# Mutating a minibinder against bacterial tRNA(Adenine34) deaminase

Target, tRNA(Adenine34) deaminase: MKDAKDLEFMAAALEQARAGQETPGGAQVGCVLVENGAVVCSSFNEGDLQCDPTAHAEMVGIRRLCKERKSTSLKGITVYCTLQPCGMCTMACLWAGVSRIVYGAARNDVNSVYFESRHFDTADFIHQAFRDDLDVKGGVLSKECTSFYLKPEDTAPNDPAHDVTSSPSLS

Starting binder: SDDLEEIRDLIDEARELLKELRKKGPDKFSEEDLKRIEALRKRIDEGIEKLEKIDDEDTEEEKIVLRAMLATIRNDLAKILAQ

Co-folded model of the target and the binder:
């Protein structure tokens, strides 16, 4: 039952990644926020759209939902993201009190341009923050998710926050 | 099944329309674009209904994914129309 729902919601996140890829100024990382078995927020990376290097798919979703609810708490929310969250987005989830994180493509499955050169393990971060109650699951629709991040033309730009196809800000 | 292949084709068609509309931007949608969107939303609703009626245990995982893709596309089209 949880596995079937994880497939459903990651498929929704995949469509958000596609929307980001196809939207001028968007980027191919998709996210959905789920509460009580329903998507309550959908987002993709808007770094170039917002001129904001922190506007990752998860951050856009967290900020939008918190603003709608006039609350800093997302307790009960599961975050689905097509790419493993970076340290910034992981910490944002921790500050928001997100109950679960599910991701598709792991760092080891994508071009290094989509992650910073310094290693940062999501599960280790959460453990070091003493939030072992935060459930983390990766690899959901991994093949489909990684297809966005294994492009042969991807290169590290001089300012990756402004390059939608190879931006390390997605990591 | 033939029904699943039909749904995959519908998704491909819907993605092509979304791709076109996203490049164009909402300020430039024609009346024909709006008619195409509404026709496609109806076909998506019918596709979701058809998926729910498929009774084949071997395709359950694919049905879940295809339904989620259709539902997400439907919502994206509705958002575009609201602009």
């Amino acid at each position: 039952m949880k596995d079937a729902k994880d497939l459903e919601f990651m498929a929704a996140a995949l469509e958000q990644a596609r929307a980001g890829q196809e939207t001028p100024g968007g980027a191919q990382v998709g996210c959905v926020l789920v509460e009580n078995g329903a998507v309550v927020c959908s987002s993709f990376n808007e770094g170039d759209l917002q001129c904001d290097p922190t506007a990752h798919a998860e951050m856009v979703g967290i900020r939008r939902l918190c603003k709608e609810r006039k609350s800093t708490s997302l307790k009960g929310i599961t975050v689905y993201c097509t790419l493993q969250p970076c340290g910034m987005c992981t910490m944002a989830c921790l500050w928001a009190g997100v109950s679960r994180i599910v991701y598709g493509a792991a760092r080891n499955d994508v071009n290094s341009v989509y992650f910073e050169s310094r290693h940062f393990d999501t599960a280790d971060f959460i453990h070091q923050a003493f939030r072992d109650d935060l459930d983390v699951k990766g690899g959901v629709l991994s093949k489909e998710c990684t297809s966005f991040y294994l492009k042969p033309e991807d290169t590290a730009p001089n300012d990756p926050a402004h390059d939608v196809t190879s931006s390390p800000s997605l990591s | 099944s033939d029904d699943l292949e039909e749904i995959r084709d519908l998704i491909d068609e819907a993605r092509e329309l979304l791709k076109e509309l996203r490049k164009k931007g909402p300020d430039k949608f024609s009346e024909e674009d709006l008619k195409r969107i509404e026709a496609l939303r109806k076909r998506i609703d019918e596709g979701i209904e058809k998926l729910e009626k498929i009774d084949d245990e071997d395709t359950e995982e694919e049905k879940i994914v295809l339904r989620a893709m259709l539902a997400t596309i439907r919502n994206d089209l509705a958002k575009i129309l609201a602009q």

All structures and outcomes here are computed, not measured, with each variant judged on its predicted interface.

## Lys19Arg, Arg22Lys, Ala68Pro

The binder gets arginine in place of Lys19, lysine in place of Arg22 and proline in place of Ala68. Lys19 touches target Glu22, Arg22 salt-bridges that glutamate and touches target Ala19, and Ala68 rests against target Glu8.

The variant ranks far lower than the start and has no reliable binding pose. Proline may disrupt helix 3, though its effect isn't isolated.

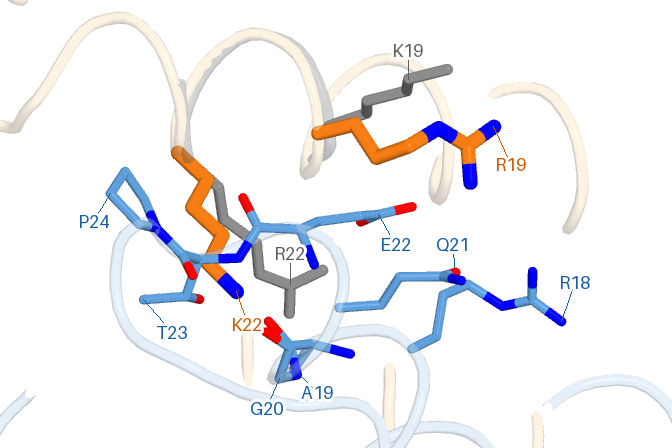
Arg22Lys and Lys19Arg overlaid on the earlier pose near target Ala19 and Glu22, with old side chains gray, new ones orange and target residues blue. Dashes in these pictures mark polar contacts in a single prediction; the description keeps to bonds found in a majority of the models.

## Ala68Glu

Glutamate goes in place of Ala68, beside target Glu8. This is predicted to be strongly deleterious. The binder cannot be placed with confidence, plausibly because a larger, acidic side chain crowds and repels Glu8.

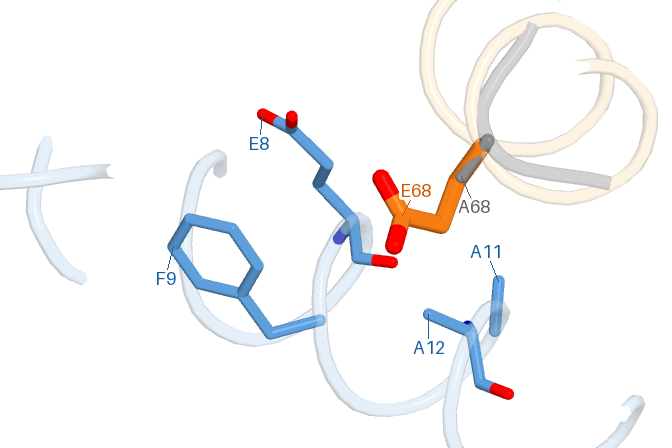
Ala68Glu overlaid on the earlier pose near target Glu8 and Ala12.

## Lys19Ala, Ala71Lys

This variant has alanine in place of Lys19, which touches target Glu22, and lysine in place of Ala71, a helix 3 residue without a steady contact.

It ranks higher and becomes the running best. Binder Ala19 still touches Glu22 and Lys71 finds no stable partner, so the contacts don't explain the gain.

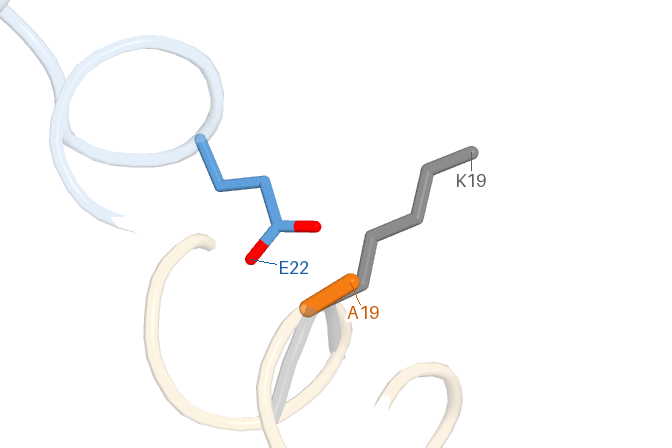
Lys19Ala beside target Glu22.

## Arg15Val, Lys23Arg, Thr72Glu

Next come valine in place of Arg15, arginine in place of Lys23 and glutamate in place of Thr72. On helix 1, Arg15 salt-bridges target Glu15 and Lys23 grazes target Glu22. On helix 3, Thr72 lies against target Ala12 and Glu15.

The combination ranks far below the running best, with no dependable pose. Removing Glu15's positive partner while adding an acid nearby is a likely cause.

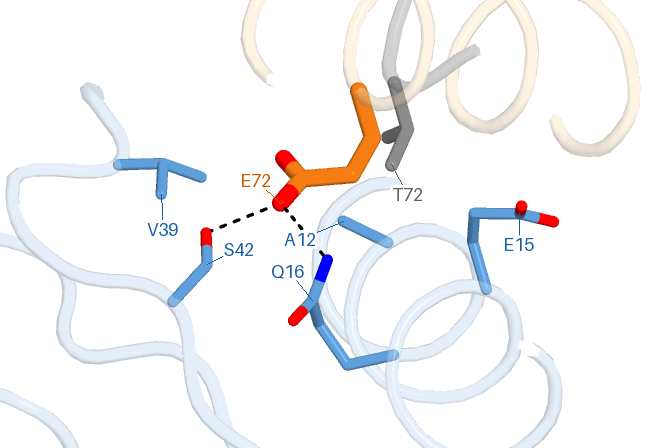
Thr72Glu near target Ala12, Glu15 and Gln16.

## Lys23Gln, Ile64Val, Lys79Asn

The mutations are glutamine in place of Lys23, valine in place of Ile64 and asparagine in place of Lys79. Lys23 skims target Glu22, Ile64 nestles against target Ala4, Leu7 and Glu8, and Lys79 has no steady partner.

Together they are predicted to be strongly deleterious, and the pose becomes uncertain. Shortening Ile64 may weaken helix 3's packing, but the other mutations could contribute.

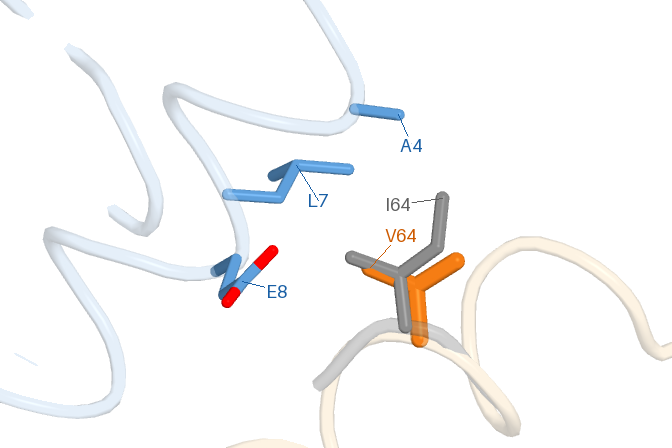
Ile64Val near target Ala4, Leu7 and Glu8.

## Lys42Arg, Thr72Val, Lys79Gln

Here the binder carries arginine in place of Lys42, valine in place of Thr72 and glutamine in place of Lys79. Only Thr72 steadily touches the target, at Ala12 and Glu15.

This ranks lower than the running best. Valine keeps both contacts and the other two gain none, leaving the drop unexplained.

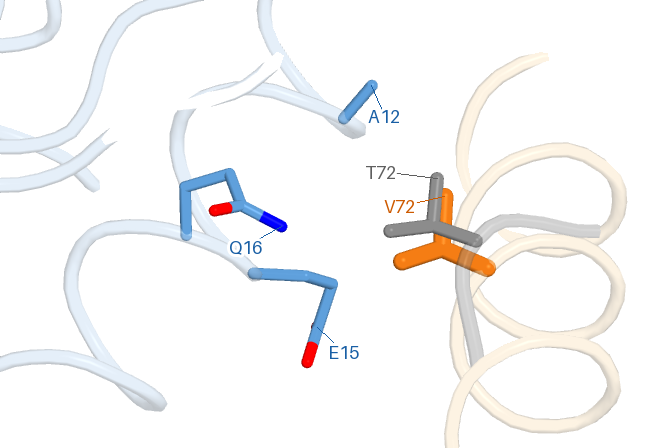
Thr72Val near target Ala12, Glu15 and Gln16.

## Met69Ile

Isoleucine goes in place of Met69, which leans on target Glu15 from helix 3. The variant ranks far higher and is carried forward.

Ile69 keeps that contact, while binder Ile64 loses target Leu7, so no added contact accounts for the gain. Perhaps the compact, less flexible side chain fits this spot better.

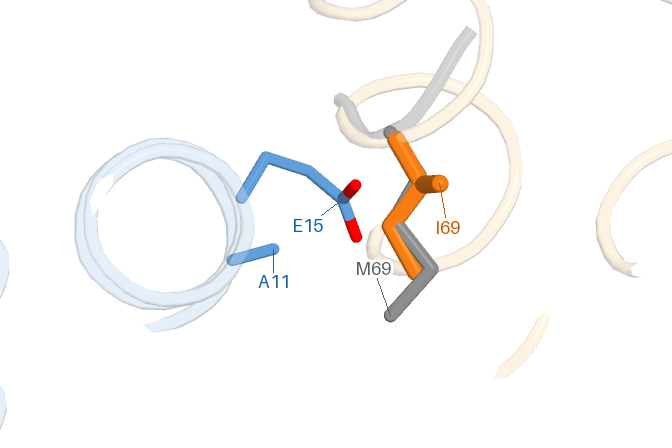
Met69Ile near target Ala11 and Glu15.

## Lys23Ala, Glu49Ala, Lys79Gln

This variant puts alanine in place of both Lys23 and Glu49, and glutamine in place of Lys79. Lys23 brushes target Glu22, while the others lack steady contacts.

The set is predicted to be deleterious. Its contacts are essentially unchanged and offer no explanation.

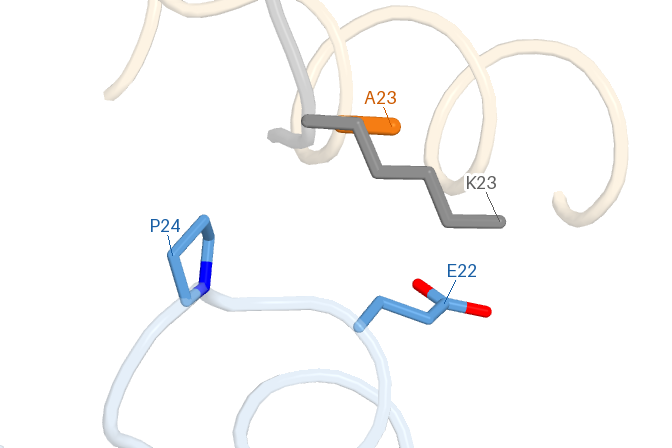
Lys23Ala near target Glu22 and Pro24.

## Arg15Trp, Arg22Met, Glu61Gln

The binder takes tryptophan in place of Arg15, methionine in place of Arg22 and glutamine in place of Glu61. The arginines pair with target Glu15 and Glu22 respectively, and Glu61 touches target Leu7.

It ranks far lower, and no convincing pose emerges. Losing both salt bridges may leave helix 1 poorly anchored.

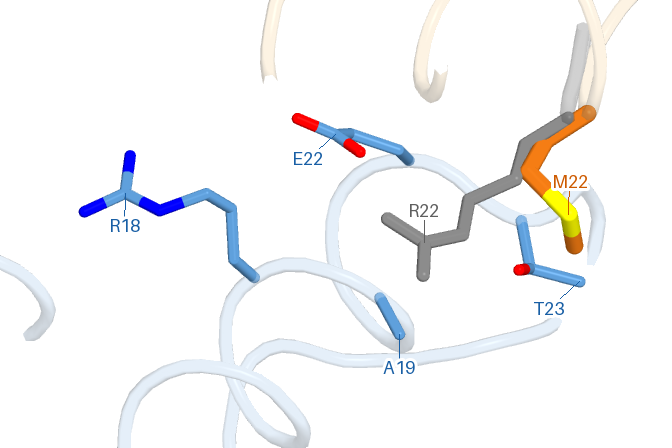
Arg22Met overlaid on the earlier pose near target Ala19 and Glu22.

## Ala68Gly, Asn75Val, Lys79Gln

Helix 3 receives glycine in place of Ala68, valine in place of Asn75 and glutamine in place of Lys79. Only Ala68 has a steady contact, with target Glu8.

The trio is predicted to be beneficial and becomes the running best. The pose shifts: Gly68 grazes target Glu8 and Ala12, while Val75 settles onto target strand residues Val39, Cys41 and Ser42. Gln79 hydrogen-bonds to the Ser42 backbone and touches target Arg64.

Elsewhere, binder Arg22 moves from target Ala19 and Glu22 to Thr23 and Phe44, binder Ala19 leaves target Glu22, and Ile64 regains target Leu7. Glycine may make room for the shift, with valine supplying a nonpolar match for the strand, but no single mutation can take the credit.

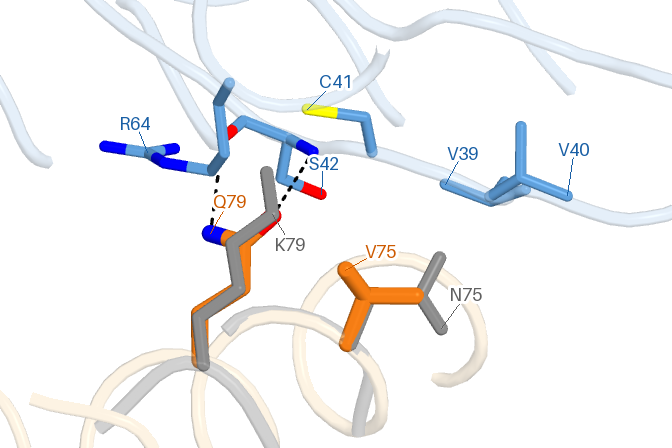
Asn75Val and Lys79Gln near target Val39, Cys41, Ser42 and Arg64, with the old binder overlaid on the new pose.

## Arg41Lys

Lysine goes in place of Arg41, a helix 2 residue with no lasting target contact. The swap is predicted to be neutral and isn't kept. Lysine preserves the charge and likewise finds no partner, which probably explains why.

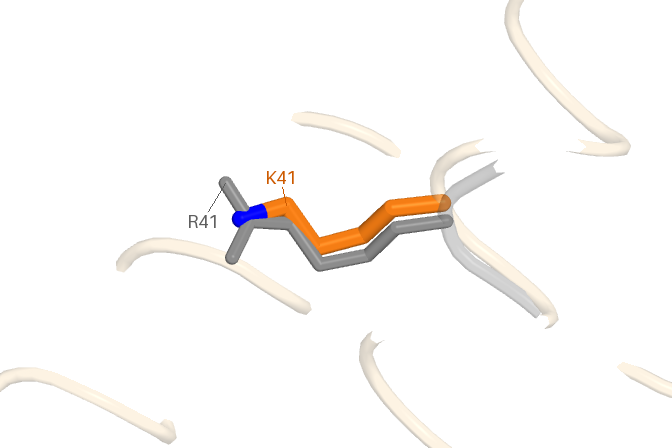
Arg41Lys, with no target residue close enough to draw.

## Ile69Asn, Thr72Leu, Val75Gln

This variant has asparagine in place of Ile69, leucine in place of Thr72 and glutamine in place of Val75. Ile69 touches target Glu15, and Val75 covers the target strand. Thr72 touches target Ala12 and Glu15 and now hydrogen-bonds to Gln16 and Ser42.

The result ranks far lower. Asn69 hydrogen-bonds to target Glu15 and the Ala11 backbone, and Gln75 to target Ser42. However, Leu72 loses threonine's hydrogen bonds, Val75's packing disappears, and binder Arg22 returns to its earlier partners. The new polar bonds probably fail to repay the lost fit and the cost of shedding water.

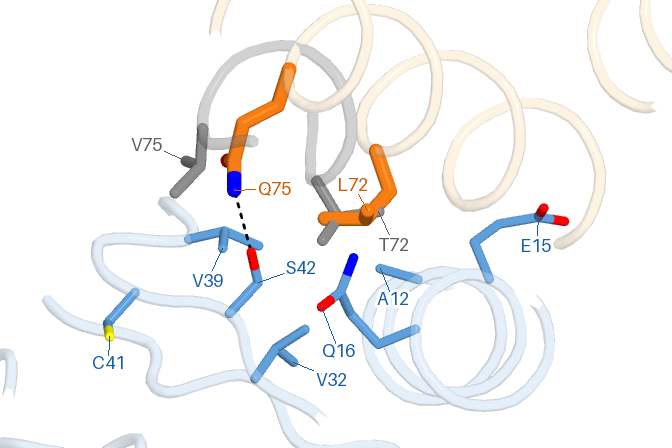
Thr72Leu and Val75Gln near target Gln16, Val39, Cys41 and Ser42.

## Thr72Val

Valine in place of Thr72, this time alone, removes the hydroxyl near target Gln16 and Ser42. It ranks about the same, so threonine stays.

Val72 contacts target Ala12, Glu15, Gln16 and Val32. Binder Asp76 and Gln79 gain hydrogen bonds to target Ser42, though Val75 loses touch with it. These gains may offset threonine's lost bonds.

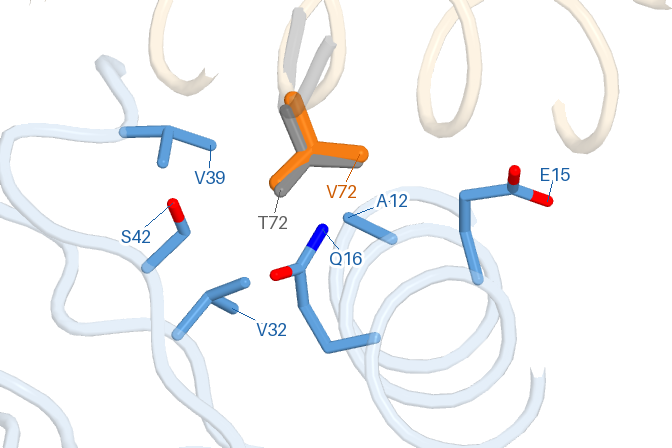
Thr72Val near target Ala12, Gln16, Val32 and Ser42.

## Asp2Lys, Lys35Ala

Lysine goes in place of Asp2 on helix 1, and alanine in place of Lys35 on helix 2. Neither original residue steadily contacts the target.

The pair is predicted to be neutral and is left behind. Both positions stay outside the interface, where charge changes may matter less.

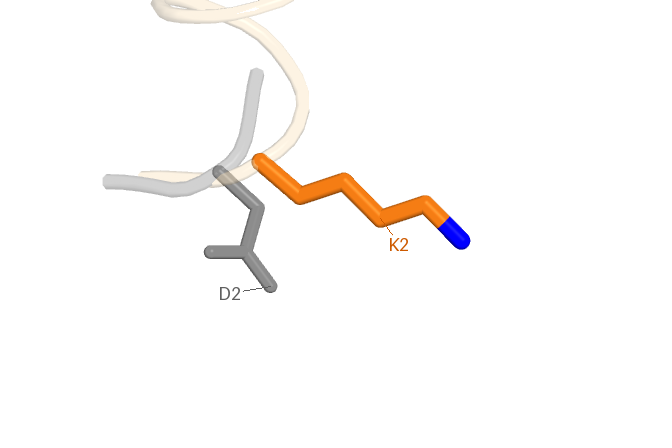
Asp2Lys, with no target residue close enough to draw.

## Arg15Leu

Leucine goes in place of Arg15, which salt-bridges target Glu15 and lies against the like-charged target Arg18.

The variant ranks lower and is dropped. Leu15 touches Glu15 but cannot pair with its charge, and binder Thr72 loses a backbone hydrogen bond with target Ser42. Arginine's salt bridge and packing apparently outweigh any repulsion from Arg18.

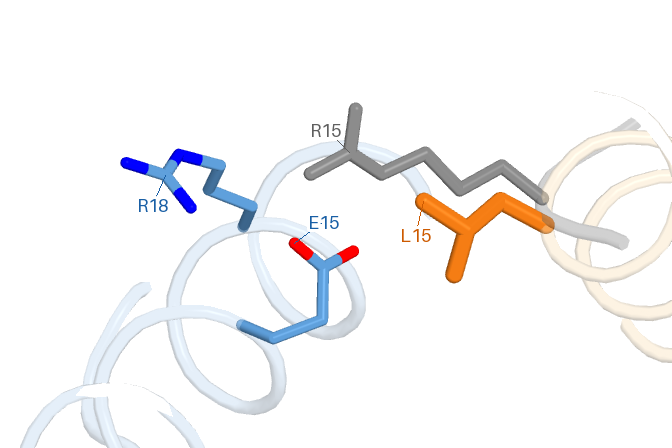
Arg15Leu near target Glu15 and Arg18.

## What the predictions favor

The overall best design: SDDLEEIRDLIDEARELLAELRKKGPDKFSEEDLKRIEALRKRIDEGIEKLEKIDDEDTEEEKIVLRGILKTIRVDLAQILAQ

It carries Lys19Ala, Ala68Gly, Met69Ile, Ala71Lys, Asn75Val and Lys79Gln, ranks far higher than the start, and has a confidently predicted interface.

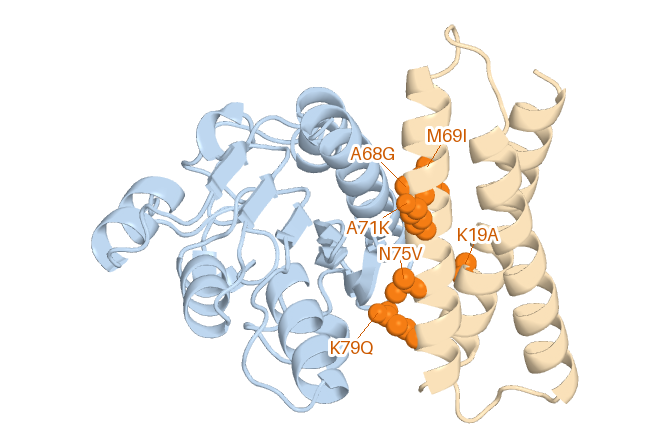
The final complex, with the target pale blue, the binder pale orange and mutated side chains as orange spheres.

Binder helix 3 carries most of the interface. Glu61, Ile64 and Val65 gather around target Leu7, Arg67 and Lys71 salt-bridge target Glu8, and Asp76 hydrogen-bonds to target Gln16. Along this helix, the predictions favor isoleucine at 69, the clearest single gain, and the combination of tiny Gly68, nonpolar Val75 and hydrogen-bonding Gln79. Position 72 suits a small branched side chain, with threonine and valine comparable in the final pose.

On helix 1, the predictions favor arginine at 15 opposite target Glu15. Arg22 rests on target Thr23 and Phe44, though it is never mutated alone.

They disfavor glutamate at binder position 68 and leucine at 15. On the weaker evidence of combined mutations, they also argue against proline at 68, an acid at 72, a shorter side chain at 64, and polar amides at 69 and 75, even when those add hydrogen bonds.